# Reshaping a nanobody against a DUF2604 protein

The starting design was a nanobody that sat against the strands and adjoining loops of a DUF2604 domain-containing protein from Alphaproteobacteria. Nothing was tested at the bench: the structures and all effects on binding are computed predictions.

Target: MSDKSNHKKGDDHGDGGDKKVDLTLVVSSTEVTVKAKLEDTLLEVAEIALKKSENLGRPVADWVLRKEDGEELDLSRTVASYGFNDGDLLSLALKAGVAG

Starting nanobody: EVQLVESGGGLVQAGDSLRLSCTASGRTSSIYAMAWFRQAPGKEREFVSVIYLSFGVTDYADSVRGRFSISADSAKNTVYLQMNSLKPEDTAVYYCAVRRRPSGYSVAQGPDAYHWGQGTQVTVSS

Predicted complex (target, then binder):
Amino acid sequence: MSDKSNHKKGDDHGDGGDKKVDLTLVVSSTEVTVKAKLEDTLLEVAEIALKKSENLGRPVADWVLRKEDGEELDLSRTVASYGFNDGDLLSLALKAGVAG
Amino acid sequence: EVQLVESGGGLVQAGDSLRLSCTASGRTSSIYAMAWFRQAPGKEREFVSVIYLSFGVTDYADSVRGRFSISADSAKNTVYLQMNSLKPEDTAVYYCAVRRRPSGYSVAQGPDAYHWGQGTQVTVSS
Repeated sequence: MSDKSNHKKGDDHGDGGDKKVDLTLVVSSTEVTVKAKLEDTLLEVAEIALKKSENLGRPVADWVLRKEDGEELDLSRTVASYGFNDGDLLSLALKAGVAG
Repeated sequence: EVQLVESGGGLVQAGDSLRLSCTASGRTSSIYAMAWFRQAPGKEREFVSVIYLSFGVTDYADSVRGRFSISADSAKNTVYLQMNSLKPEDTAVYYCAVRRRPSGYSVAQGPDAYHWGQGTQVTVSS
């Protein structure tokens, strides 16, 4: 029995699990957008961005995710824990010395 | 409402250098990337170079990599394209373009997401 009860109100199954944020990642020099769930880890976000930008040759551990202010982000934390807004810009770049 | 003013175009010989500049004015605070495109007669507009301002990250089309260099002066809202070792095939109108952060109202991509300058002509004679 399915009805329209979930569409009418933000009841328990509309909370948290449906919320997403659009993050813009510059992966090296390639811009991609990741539509991330709030419960996703930043590891999951980074892996999606690497796949979308075709940067599949090195493990995610070789990469650093940063905010515009230079803060390095902890990949084990969730998207929710950082309080991102739609369209926030992040960089994902190889660690110094790894590319070369 | 962003206004872009390009300058630095001209007529040069193959092997010469030129430096283009583009200054943004108006509502510039949401600009996160500045770029150069070019359009030769009878061809589609093509990407040349981009700089992501807060990260300082740059990229180039393969046809110009190693010859062209993009840089920015954020204090002046200005982007530069240093073009070295110019070839006749670099002849085109060069357009400055900017990308603005989505403010929660629009996440537009492609041509409608850019603000374009009017272009500056670069002509490279053989």

Residues are numbered sequentially along each chain, without an antibody numbering scheme. The nanobody's F55, in CDR2, lay against target V26, E68, L89, L90 and S91. Around it, binder Y32, Y52 and R99 made polar contacts with target E31, while S54 and R101 engaged target E68. At the edges, binder V57 and D59 met target S29, and P102 met target G87.

Each variant was compared with the baseline, the best design up to that point.

## CDR2 and the target's glutamates

S54V+D59A+R101K was a far poorer predicted binder than the starting design. S54 and R101 had held target E68 through a hydrogen bond and a salt bridge, and D59 had hydrogen-bonded to target S29. The variant could not be placed reliably. Lysine keeps the charge, but valine and alanine cannot make those hydrogen bonds, a plausible cost.

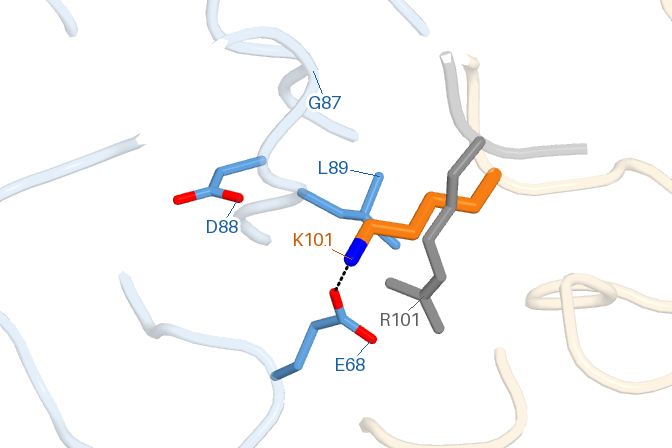
R101K near target E68, G87, D88 and L89, with the old side chain gray, the new one orange and target residues blue. Throughout, dashed lines are the polar contacts of just the one model drawn; the discussion ignores those that don't recur across predictions.

With Y52F+Q109Y, predicted affinity fell. Y52 had rested against target V26 and E31, hydrogen-bonding to the latter, whereas Q109 only grazed E31. Phenylalanine lacks the hydroxyl for that bond, but the modelled pose was uncertain and neither replacement could be singled out.

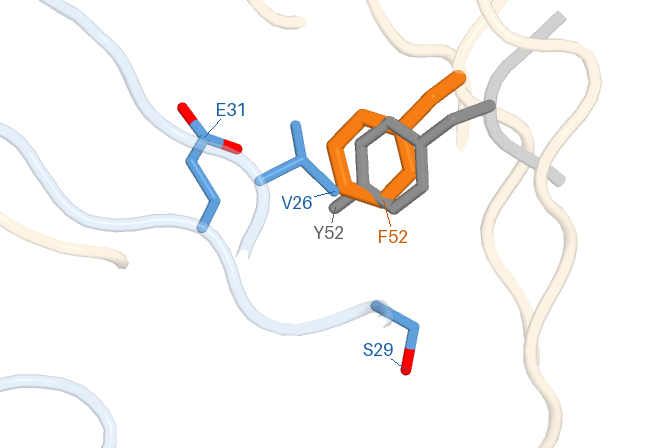
Y52F beside target V26, S29 and E31.

Y52L+F55Y+V57A was predicted to impair binding severely, and no dependable pose emerged. It removed the ring facing target V26 and E31, shortened the side chain touching target S29, and added a hydroxyl to the ring beside target L89 and L90. Any of these could have loosened the fit.

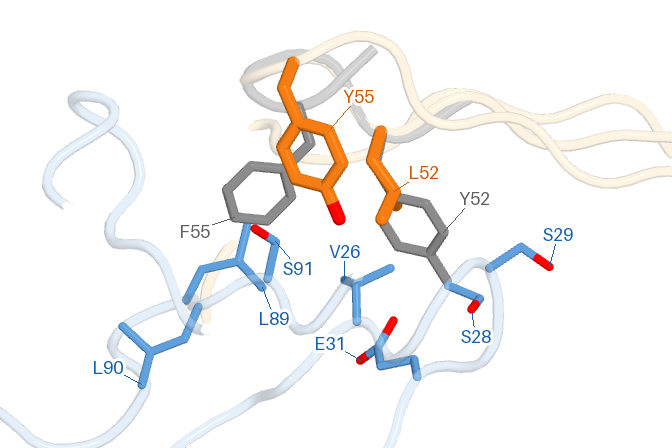
F55Y and Y52L laid onto the baseline's pose, near target V26, S29, E31 and L89.

Y52F+A113D was predicted to be tolerated, with no clear gain. F52 lost the hydrogen bond but stayed against target V26 and E31, while position 113 in CDR3 had no lasting target contact before or after. The ring seemed to matter more than its hydroxyl.

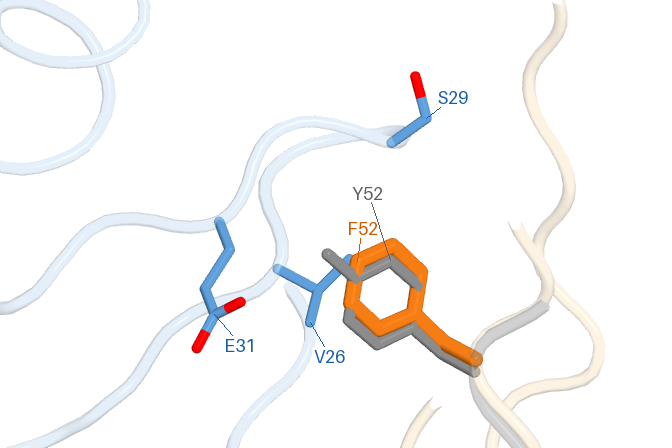
Y52F with target V26, S29 and E31.

Predicted affinity fell sharply with Y52A+S54N+R99L. The replacements removed both Y52's ring and R99's salt bridge from target E31, and altered the hydrogen-bond partner of target E68. No trustworthy pose resulted, perhaps because E31 had lost so much support at once.

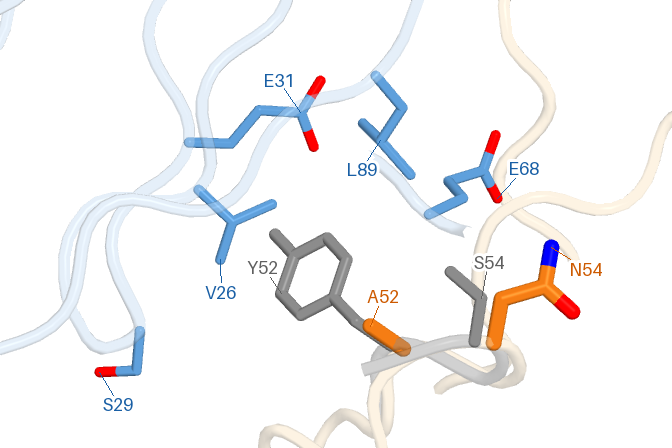
Y52A and S54N overlaid on the baseline's pose, with target V26, E31 and E68.

S30N+Y52H+F55V was also a much poorer predicted binder, with an unresolved placement. Binder S30, in CDR1, had made no stable contact. Y52 and F55, however, had both covered target V26, and a smaller polar ring and a short valine would be expected to cover less of it.

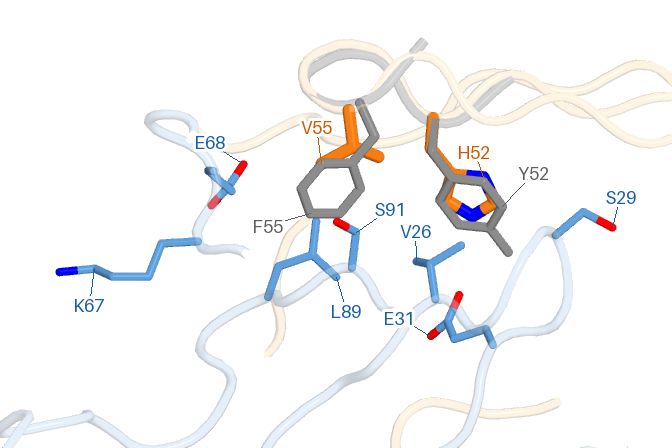
F55V and Y52H set onto the baseline's pose, near target V26, E31, E68 and L89.

Y52H+F55V alone was predicted to be heavily damaging too. Its pose was again uncertain, so S30N was not needed for the loss. Changing the CDR2 aromatics over target V26 was enough, though their separate shares remained unknown.

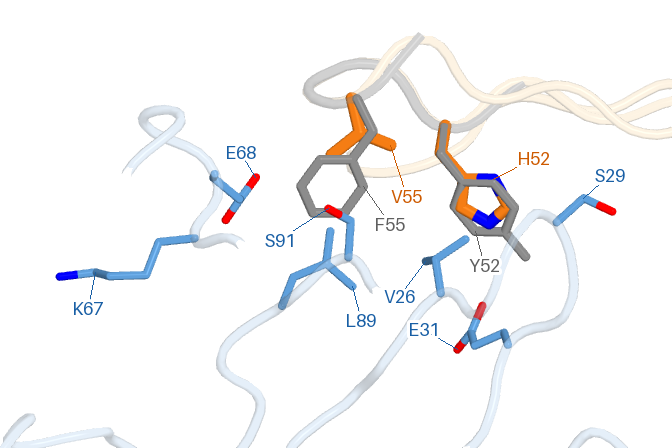
F55V and Y52H superposed on the baseline's pose, among target V26, S29, L89 and S91.

## Around target E31 and S29

Y32F+R99K left predicted affinity essentially unchanged. In CDR1, F32 gave up the tyrosine's contacts with target E31 but still touched target L89, which binder R101 now reached as well. K99 preserved the salt bridge to E31, suggesting that either positive side chain could serve there.

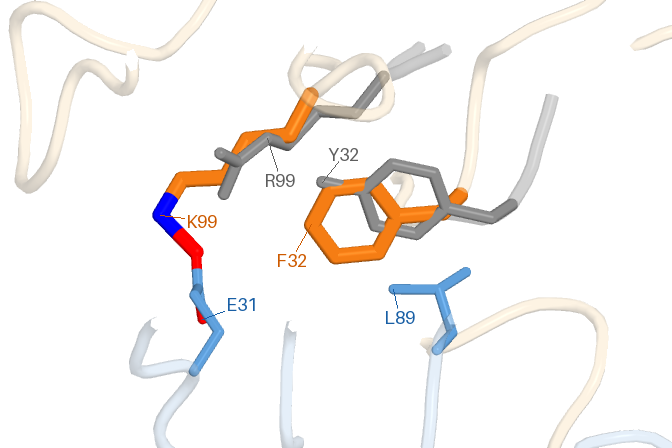
Y32F and R99K with target E31 and L89.

V57I+A108G was predicted to improve binding and became the baseline. Valine had touched only target S29, and the larger isoleucine also reached target V26. That extra nonpolar contact may have helped, although a loop effect from G108, which had no steady target contact, cannot be excluded. The gain came despite binder D112 now lying near the similarly charged target E31.

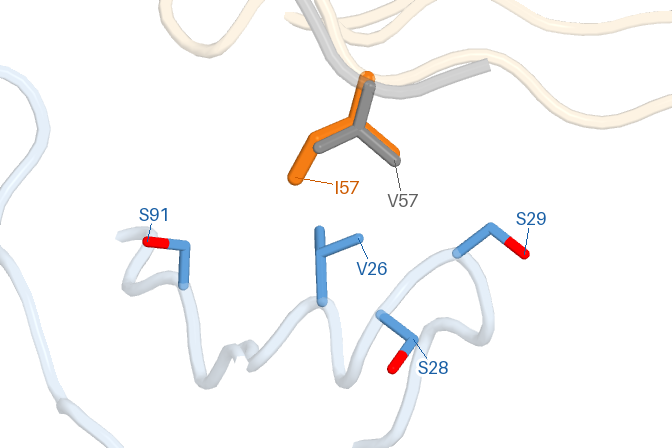
V57I near target V26, S28, S29 and S91.

## CDR3 and the aromatic contacts

Q109Y+A113D made little difference to predicted affinity and was not kept. Y109 reached target T33, where the glutamine had made no stable contact, and position 113 stayed clear of the target. Binder D112 no longer sat close to target E31, yet these apparently helpful changes brought no net benefit.

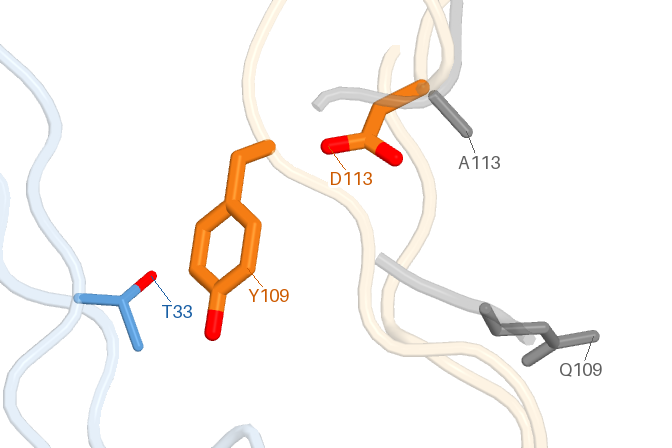
Q109Y and A113D with target T33, the old binder laid onto the new pose.

Y32F+P102K was predicted to impair binding. F32 remained against target E31 and L89 without the hydrogen bond. K102 traded the proline's contact with target G87 for a salt bridge to target D22, but also approached the positive target K35. Since Y32F had been tolerated in another pairing, that repulsion or the loss of proline's rigidity seemed the likelier cause.

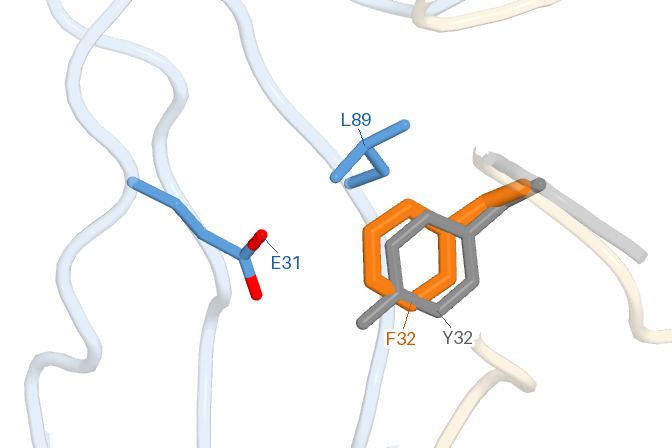
Y32F beside target E31 and L89.

Y32R+F55M brought a steep fall in predicted affinity. Both original rings had touched target L89, and both became flexible chains. Arginine might in principle pair with target E31, but the model found no convincing arrangement to support that.

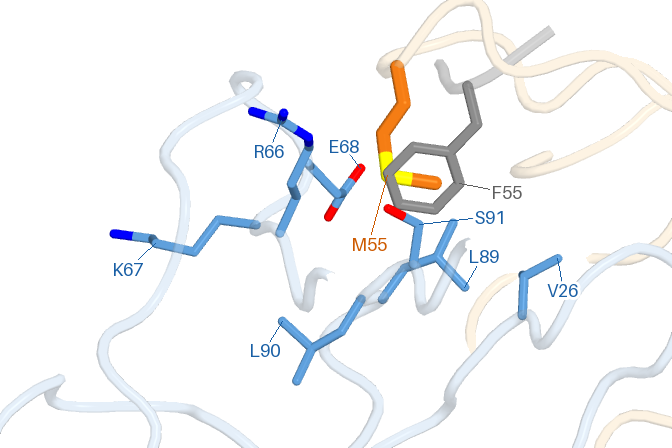
F55M among target V26, E68, L89, L90 and S91.

Y52F+Y105G+Q109Y was a poorer predicted binder. F52 stayed on target V26 and E31, minus the hydrogen bond. In CDR3, Y105 had brushed target K19 and D86, G105 brushed only D86, and Y109 found no lasting partner. These small contact changes did not clearly explain the decline.

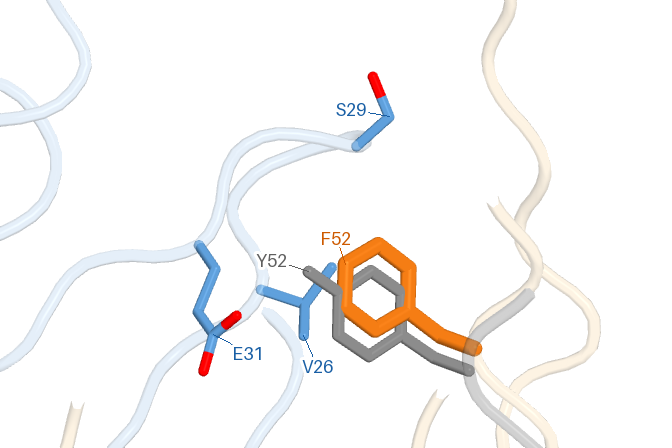
Y52F facing target V26, S29 and E31.

Y32R+F55Y was predicted to be very damaging, and its pose was unreliable. It removed the CDR1 ring from target E31 and L89 and added a hydroxyl at F55's partly nonpolar site. Keeping a ring at 55 therefore did not rescue a design carrying R32, though either replacement could have been costly.

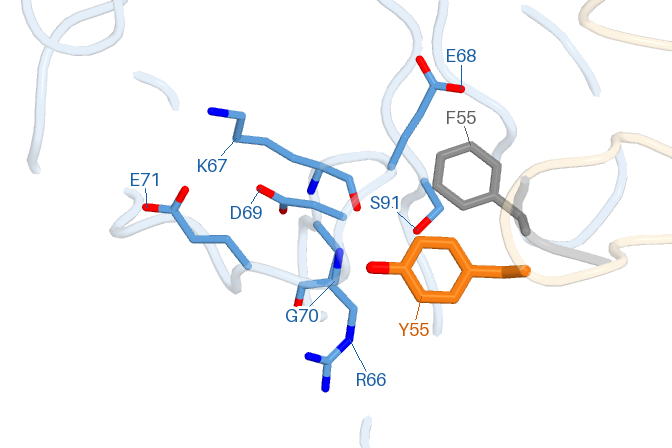
F55Y laid onto the baseline's pose, near target R66, K67, E68 and S91.

Predicted affinity rose with R100L+Y105G+Q109Y, which joined V57I+A108G in the baseline. None of the new CDR3 side chains held a steady target contact, and Y105's faint touches on target K19 and D86 disappeared. Binder D112 was no longer near target E31, but a similar change had brought no gain earlier. The contacts leave this result unexplained, and a change in loop shape is only a possibility.

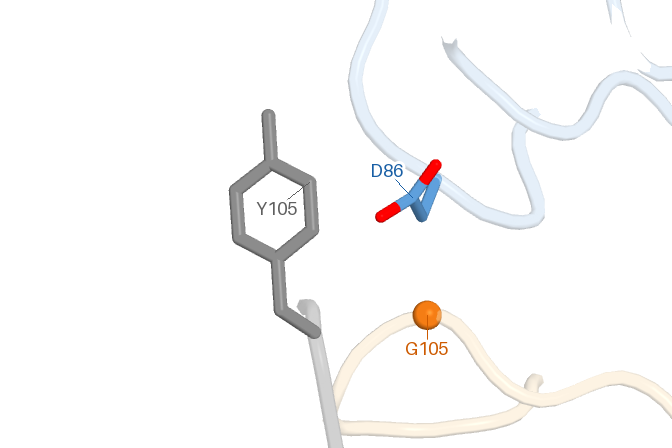
Y105G near target D86, with the old binder laid onto the new pose.

## Across CDR2 and CDR3

On this baseline, Y52F+A113D was predicted to be advantageous and was carried forward. F52 lost the hydrogen bond to target E31 but now touched S29 as well as V26 and E31, while D113 made no stable contact. Elsewhere, binder Y109 met target V32 and hydrogen-bonded to T33, and R101 reached target L89. Binder I57 let go of target V26, and P102 of target G87. The same pair had been neutral on the starting design, so its benefit appeared to depend on the replacements adopted since.

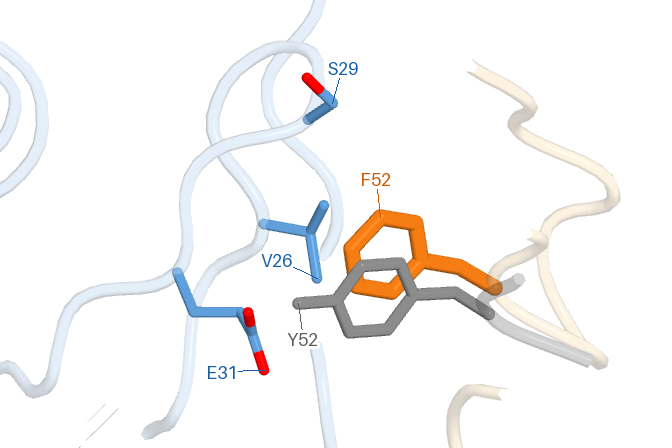
Y52F against target V26, S29 and E31.

F52L+F55W+D59S was predicted to impair binding greatly, leaving no credible pose. Leucine removed the ring over target V26, S29 and E31, tryptophan enlarged the one beside target L89 to S91, and serine shortened the partner of target S29. Lost coverage and crowding were both possible causes.

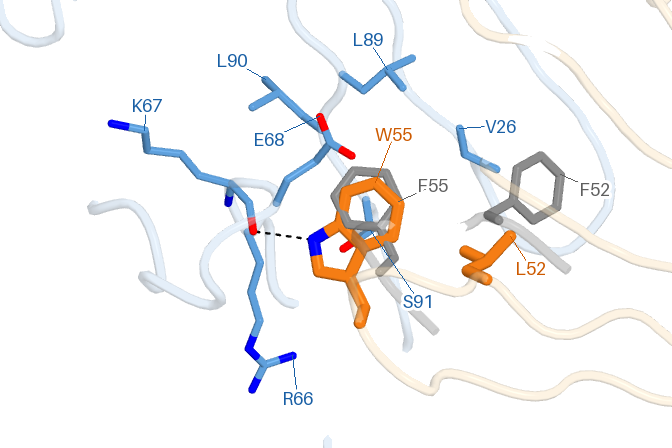
F55W and F52L near target V26, E68, L89 and S91.

With S54M+R101P+P102L, predicted affinity dropped a long way. S54 and R101 had both bonded to target E68, with R101 also hydrogen-bonding to the backbone of target G87 and touching L89. P102 had only skimmed target T24. The pose was too uncertain to read, but methionine and proline cannot replace those polar bonds, and shifting the proline may have distorted CDR3.

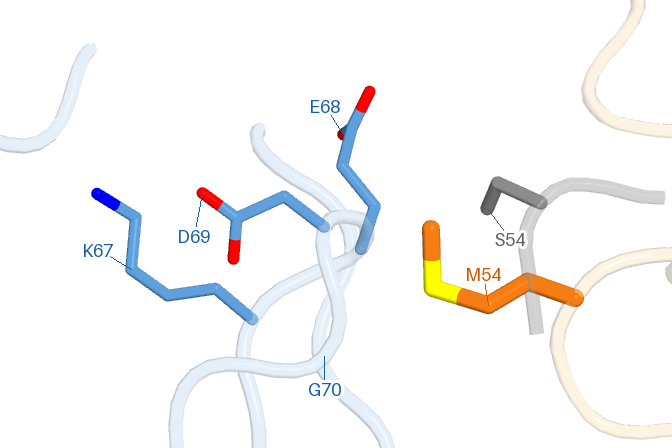
S54M near target K67, E68, D69 and G70.

## What the target wants from a binder

The best design combined Y52F+V57I+R100L+Y105G+A108G+Q109Y+A113D. It was a far better predicted binder than the start, with a confidently modelled interface.

Final nanobody: EVQLVESGGGLVQAGDSLRLSCTASGRTSSIYAMAWFRQAPGKEREFVSVIFLSFGITDYADSVRGRFSISADSAKNTVYLQMNSLKPEDTAVYYCAVRLRPSGGSVGYGPDDYHWGQGTQVTVSS

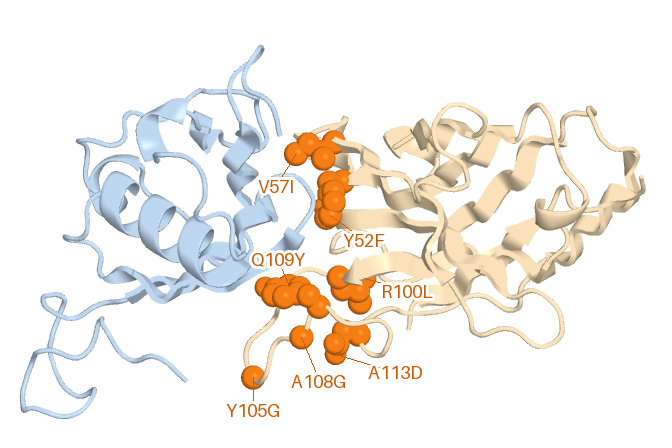
The final complex, with the target pale blue, the binder pale orange and side chains that differ from the start as orange spheres.

The predictions favor an aromatic center, with binder F55 over target V26 and L89 to S91, and phenylalanine or tyrosine at 52 over V26 and E31. Binder position 32 suits either of those rings beside target L89, and Y109 can extend the interface across target T24, E31, V32 and T33.

Around this center, they favor partners for the target's polar groups: a positive side chain at 99 for E31, S54 and R101 for E68, and D59 for S29.

They disfavor replacing F55, putting leucine, alanine or histidine at 52, placing arginine at 32 or lysine at 102, and stripping either target glutamate of its partners. Each of these changes came in combination with others, so the warnings apply most firmly to the combinations tried.